Mutating a nanobody against a DUF493 domain protein

The target is a DUF493 domain-containing protein from an Anaerolineaceae bacterium: MDEQSQPQLEFPLLFPLRIIGEEAEDFEEFVLEIVRRHVPDLLSENVVSRLSREQRYRSISVEFIAQNRAQVDNLCQELSQHKRIKMLL

The starting nanobody, numbered sequentially along its chain, is: QVQLQESGGGLVQPGGSLRLSCAASGSDLYNNYVGWYRQVPGKERELVATILPSGFATFADSARGRFTISRGNAKNTVYLQMNNLKPEDTAVYYCWSFDVVRRPTDTWGQGTQVTVSS

Structure prediction before any mutation:
């Protein structure tokens, strides 16, 4: 047996992702348009939108069955291209 | 019981560098979200950097371009490399983790002091 195994996420798995940016009326729609390009079967019940206590930031929390690491990496990379998106958790 | 222990804090001059370490015991961090928060007395904790289970990293605007975050697979450890430190980086730095598989448990370390002063 190879004793040199690397720790890895095993796919598929239910993957949570929180997307944070400045509050705007269209922020949720903006985020979900991107997410659905990578997760076309995203269910609306797996999306939670929360406004920060100071009402300056909005977080969009999504959960989806990620099929592989590339899906997660590609989604995060596309999200991070946008200046409106400040942090990913 | 999972426990996180931060280390690597200290006193440094402006423009200097520090490398913070977050070591886990009781469980590993490899498949967790891991983040670094900082707190100035009297203020709320501020998220500084995250590393996702996939290895993807994000940074607060105040840290972008100066800090990097990485995983040490063999040591069950996450590192925050802080370069070009400024007096406003002075704070207690906390490691935070969240296990995407076992949820909903998240864990905080006890903190390590970083002081940037001439």

All structures and changes in binding here are predictions, not measurements.

The first mutant, S54G/F56I, is predicted to destabilize the complex. In the binder's CDR2, Ser54 hydrogen bonds to the target's Arg69 and Asp73, while Phe56 lies against Cys76, Gln77, Ser80 and Leu88. Gly54 loses both bonds, and Ile56 reaches only Cys76 and Gln77. Either mutation could be responsible, and the starting sequence remains the best design so far.

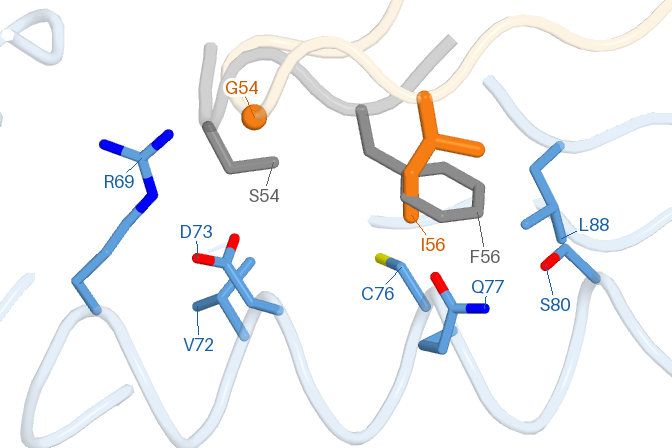
S54G/F56I near target Arg69, Asp73, Cys76 and Leu88, with old side chains gray, new ones orange and target residues blue. These views use one predicted model apiece and draw its polar contacts as dashes; the text counts only contacts that most of the models share.

The P53V/F56Y change is predicted to hurt binding badly. The binder's Pro53 rests on target Leu9 and Phe15. Valine frees the CDR2 backbone from proline's ring, and tyrosine adds a hydroxyl beside the target helix. The mutant cannot be placed reliably on the target, so the cause stays unclear.

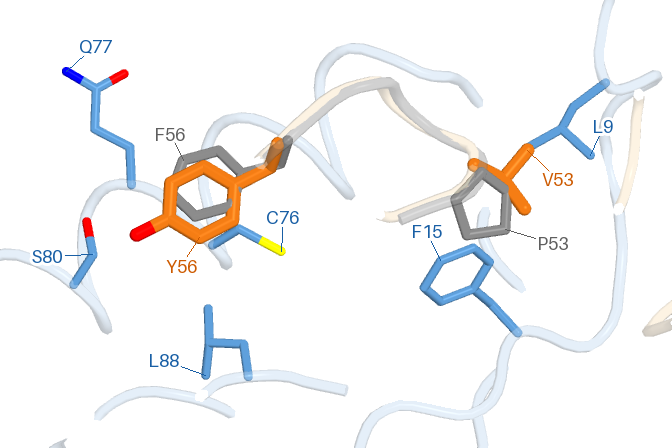
P53V/F56Y laid onto the earlier pose, near target Leu9, Phe15, Cys76 and Leu88.

Were the binder to take on R103S, the expected result would be a large loss of binding. Arg103, in CDR3, forms a salt bridge with target Glu63, hydrogen bonds to the Leu14 backbone and leans on Pro16. The mutant has no trustworthy binding pose, plausibly because serine lacks both the charge and the reach.

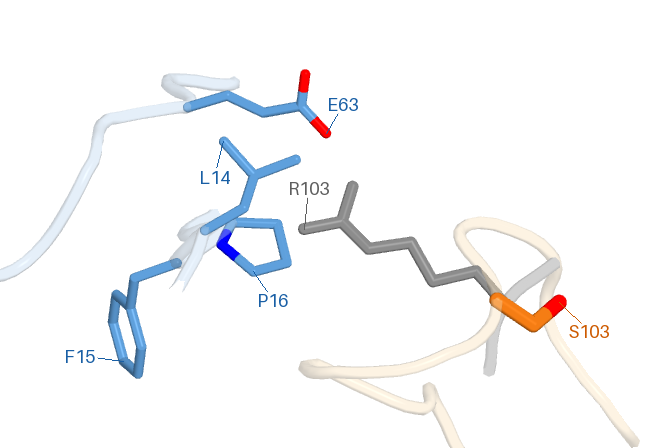
R103S with target Leu14, Phe15, Pro16 and Glu63.

For N31D, the predicted outcome is a much less stable complex. Asn31, in CDR1, sits against the target's Leu9. Aspartate is similar in shape but charged, which may be costly beside a hydrophobic side chain, though the model offers no dependable pose to check.

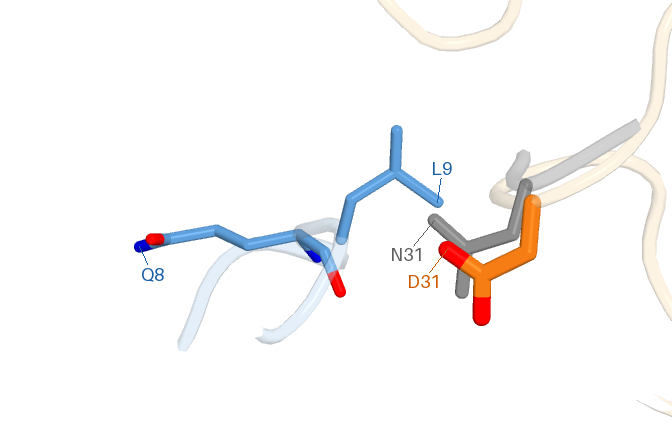
N31D laid onto the earlier pose, beside target Gln8 and Leu9.

The Y30S/T58N change is computed to hurt binding severely. Tyr30 in CDR1 covers target Pro7 and Gln8, and Thr58 in CDR2 touches Leu88 and hydrogen bonds to its backbone. The mutations remove a ring and swap one small polar group for another. With the mutant's placement uncertain, contacts cannot explain the loss.

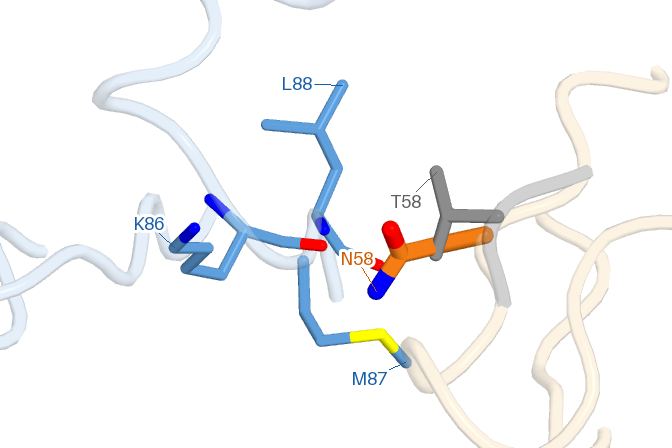
The T58N mutation laid onto the earlier pose, near target Lys86, Met87 and Leu88.

With L52P, the expected result is a steep loss of binding. The binder's Leu52 only grazes target Leu17, Cys76, Leu88 and Leu89, yet the mutant finds no convincing pose. Proline restricts the backbone and lacks an amide hydrogen, so it may distort CDR2.

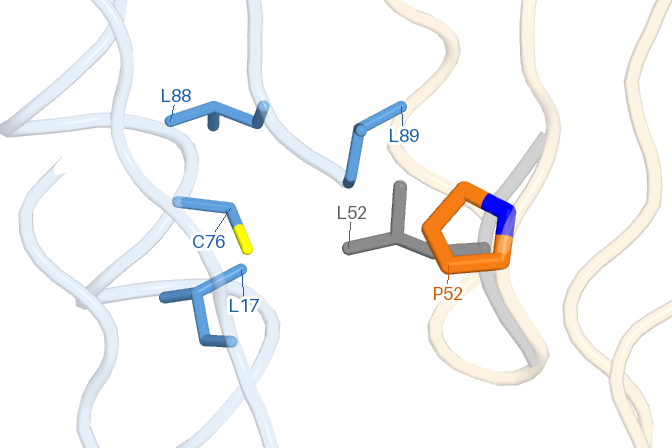
L52P laid onto the earlier pose, among target Leu17, Cys76, Leu88 and Leu89.

P53A is predicted to destabilize the complex greatly. Alanine offers target Leu9 and Phe15 less surface than the binder's proline does, but no reliable pose emerges to show whether that is the problem. The starting sequence is still the best design so far.

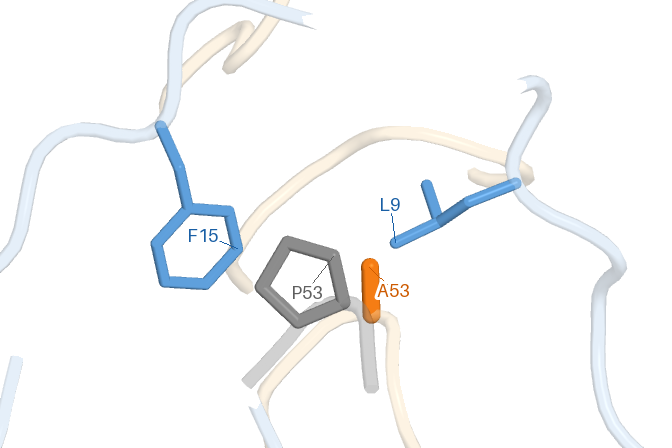
P53A beside target Leu9 and Phe15.

The Y33H change is predicted to help binding. Tyr33, in CDR1, contacts target Pro16 and Leu89 and hydrogen bonds to both backbones. His33 keeps the bond to Pro16 and the contact with Leu89, and now lies against Phe15, which the binder's Pro53 lets go. Framework Glu44 also meets target Arg53. The smaller ring seems to fit these strands better despite losing a hydrogen bond, and this becomes the best design so far.

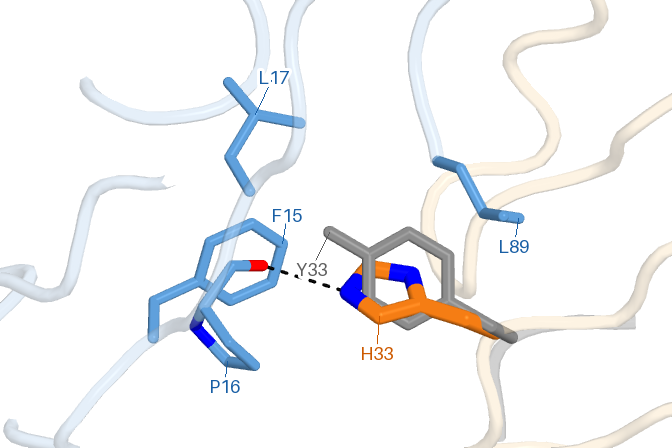
Y33H with target Phe15, Pro16, Leu17 and Leu89.

Were the binder to add V100I, the modelled result would be an improvement in binding. Val100, in CDR3, touches only target Pro16, whereas isoleucine also reaches Leu9, Leu13 and Phe15. The extra carbon probably fills out this hydrophobic patch. Although the binder's Phe56 slips off target Leu88, V100I is carried forward with Y33H.

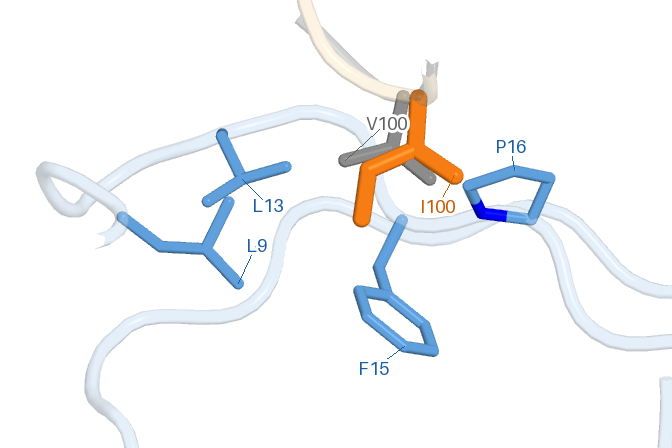
V100I with target Leu9, Leu13, Phe15 and Pro16.

For Y30S/P53A, the predicted outcome is a more stable complex. Ser30 gives up the tyrosine's contacts with target Gln6, Pro7 and Gln8, while Ala53 settles against Leu9, which proline by now only brushes. The binder's Phe56 regains target Leu88, and its Phe98 leaves Pro16. Neither mutation can take sole credit, and both join the best design so far. Each appeared in a poor mutant earlier, so their effects seem to depend on the surrounding sequence.

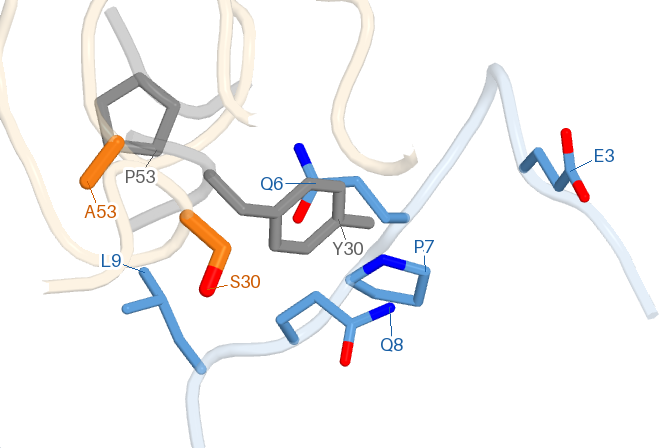
Y30S/P53A near target Gln6, Pro7, Gln8 and Leu9.

The T50N/R103E change is expected to hurt binding heavily. In CDR2, Asn50 preserves threonine's hydrogen bond to the target's Leu88 backbone and its contact with Leu89. Glu103, however, loses arginine's links to Leu14 and Glu63. Reversing the charge near an acidic target residue is the likelier cause, though the pair does not isolate it.

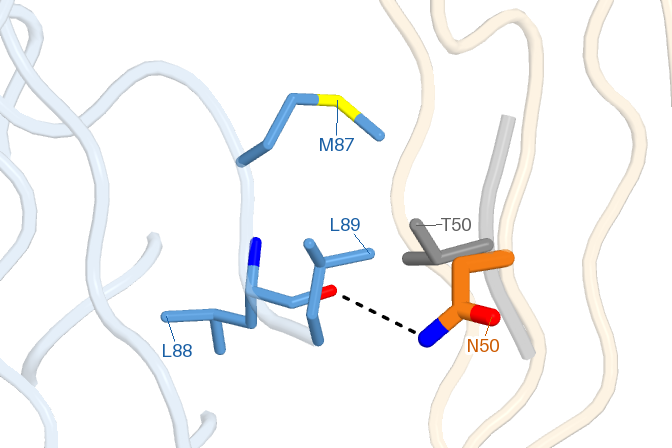
The T50N mutation beside target Met87, Leu88 and Leu89.

With S30D, the prediction is essentially no change in binding. The binder's Ser30 has no lasting contact with the target, and aspartate only skims Pro7. The position now seems too peripheral for the charge to matter, and serine stays.

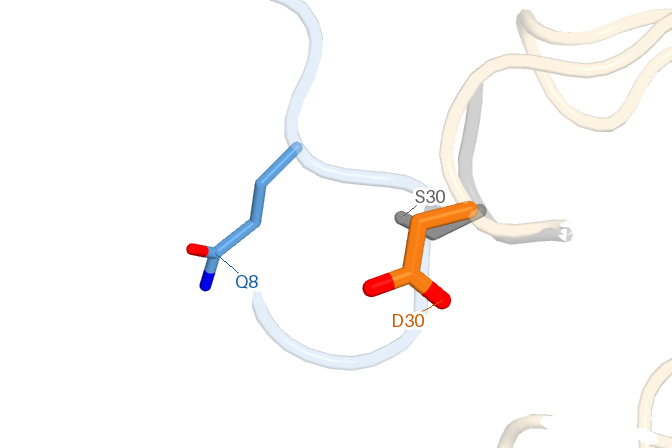
S30D near target Gln8.

A53P/F56L is predicted to destabilize the complex. The restored Pro53 makes only glancing contact with target Leu9, and Leu56 holds Cys76 and Ser80 but loses Gln77 and Leu88. The binder's Ser54 also drops its bond to Arg69. As with isoleucine, an aliphatic side chain at 56 covers less than phenylalanine, although proline may share the blame.

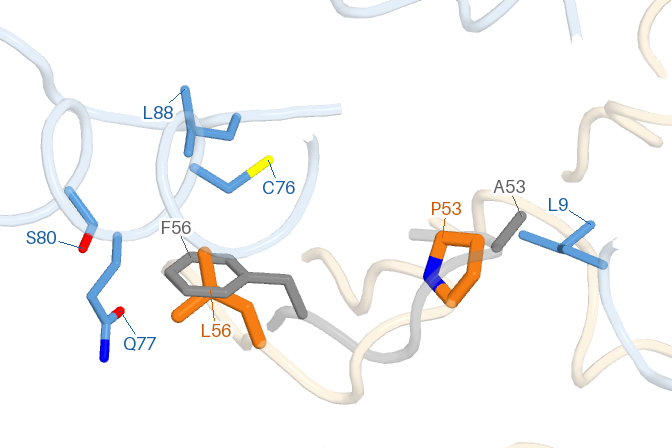
A53P/F56L with target Leu9, Cys76, Gln77, Ser80 and Leu88.

The F98W change is computed to be about neutral for binding. In CDR3, tryptophan presses on target Pro16, which phenylalanine hardly reaches, and Arg103 gains contact there too. But the binder's Ile100 loses target Leu9, perhaps cancelling the gain. Phe98 is kept.

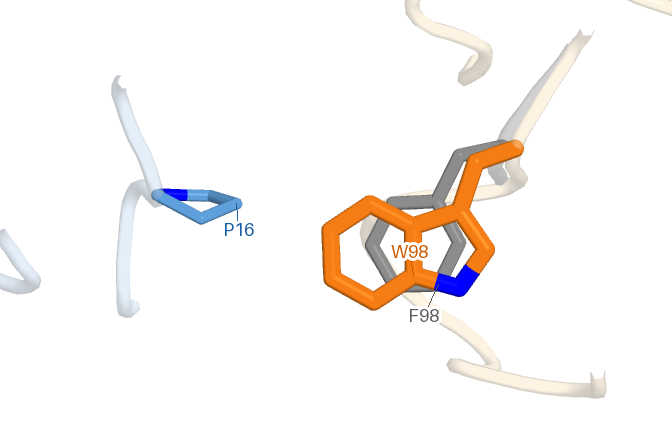
F98W next to target Pro16.

Were the binder to take on T50N/A53H, the expected result would be a major loss of binding. Thr50 bonds to the target's Leu88 backbone and Ala53 touches Leu9, but the mutant has no credible pose. Histidine may be too bulky at 53, though Asn50 has now appeared in two poor mutants and cannot be cleared.

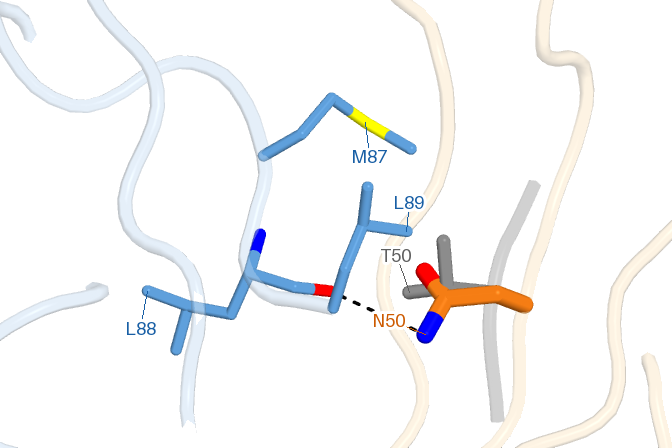
The T50N mutation with target Met87, Leu88 and Leu89.

For V34P, the predicted outcome is a far less stable complex. Val34, in CDR1, scarcely meets target Leu89, and proline makes no consistent contact. The losses lie elsewhere: the binder's Asn31 leaves Leu9, and its Arg103 parts from Leu14 and Glu63. A new salt bridge from binder Asp106 to target Arg18 does not make up for them. Proline probably disturbs the backbone supporting the loops.

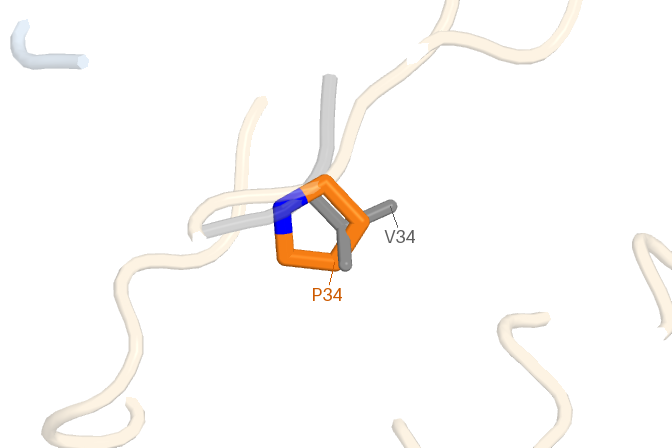
V34P, with no target residue close enough to be drawn.

The T58N change is predicted to be roughly neutral for binding. Like the binder's threonine, asparagine touches target Leu88 and hydrogen bonds to its backbone, so either seems able to do the job. Nearby, binder Ser54 gains target Phe15 while Leu52 loses Leu88. Thr58 stays.

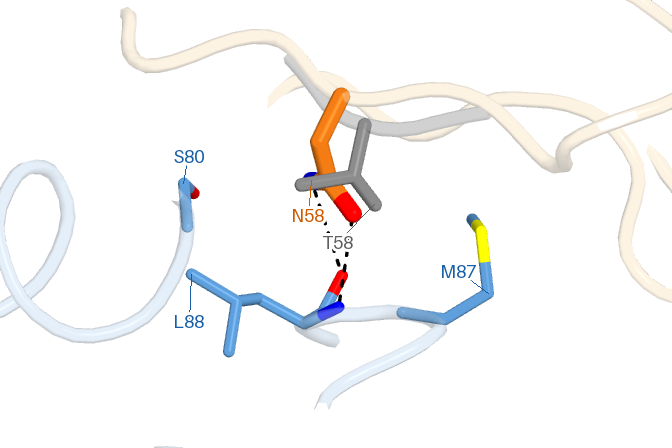
T58N with target Ser80, Met87 and Leu88.

With L52K/S54Y, the modelled result is a large loss of binding. The binder's Leu52 now nestles among target Leu17, Leu88 and Leu89, and the backbone of Ser54 bonds to Arg69. Lysine would put a charge among those leucines, and tyrosine could crowd the helix, but the mutant's pose is too uncertain to confirm either.

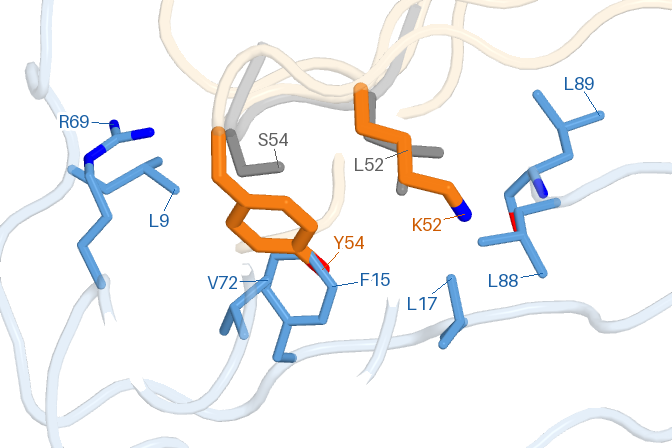
L52K/S54Y laid onto the earlier pose, near target Leu17, Arg69, Leu88 and Leu89.

I100A/R103N is predicted to destabilize the complex. Ala100 keeps only target Pro16, giving up Leu9, Leu13 and Phe15, and Asn103 loses the links to Leu14 and Glu63. The binder's Asn31 and Ala53 also come away from Leu9. Both shortened CDR3 side chains plausibly contribute, and neither is kept.

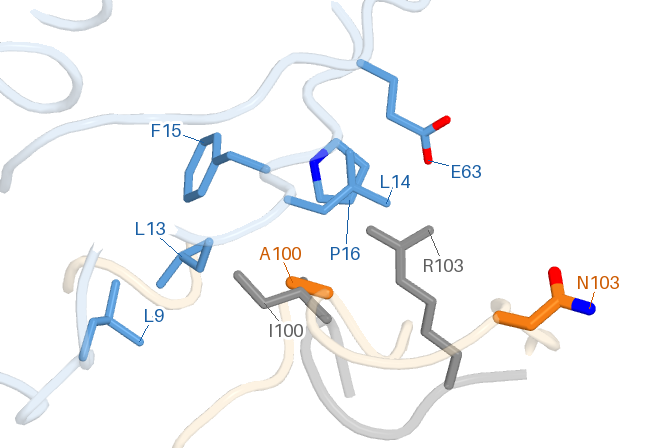
I100A/R103N with target Leu9, Leu13, Leu14, Phe15, Pro16 and Glu63.

The best design overall carries Y30S, Y33H, P53A and V100I. It is predicted to bind far better than the starting nanobody, with a confidently modelled interface. Its sequence is: QVQLQESGGGLVQPGGSLRLSCAASGSDLSNNHVGWYRQVPGKERELVATILASGFATFADSARGRFTISRGNAKNTVYLQMNNLKPEDTAVYYCWSFDIVRRPTDTWGQGTQVTVSS

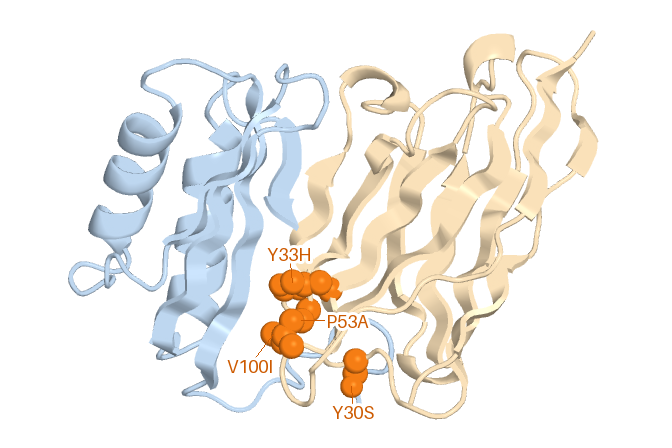
The final complex, with the target pale blue, the binder pale orange and the side chains that differ from the start as orange spheres.

The predictions favor a binder that covers the target's hydrophobic patch of Leu9, Leu13, Phe15 and Pro16. Isoleucine at binder position 100 does this better than valine, and histidine at 33 beats tyrosine while still bonding to the Pro16 backbone. Neutral Asn31 and small Ala53 flank target Leu9, though alanine is favored only alongside the other retained mutations. Arginine is preferred at 103, where it reaches target Glu63 and the Leu14 backbone; every mutant replacing it fares worse.

Along the target's C-terminal strand, the models favor small hydrogen-bonding side chains at binder positions 50 and 58 for the Leu88 backbone, with threonine at 50 and threonine or asparagine at 58. Binder Leu47, Leu52 and Trp96 surround target Leu89, while Phe56 spans from Leu88 to the helix and Ser54 bonds to Arg69. Framework Glu44 and Asp61 add salt bridges to target Arg53 and Lys86.

The predictions argue against proline at binder positions 34 and 52, aspartate at 31 and the loss of Arg103. Less certainly, since these came only in pairs, they disfavor a charge at 52, bulk at 53 or 54, and replacing Phe56. Serine or aspartate at 30 and phenylalanine or tryptophan at 98 are expected to serve about equally well.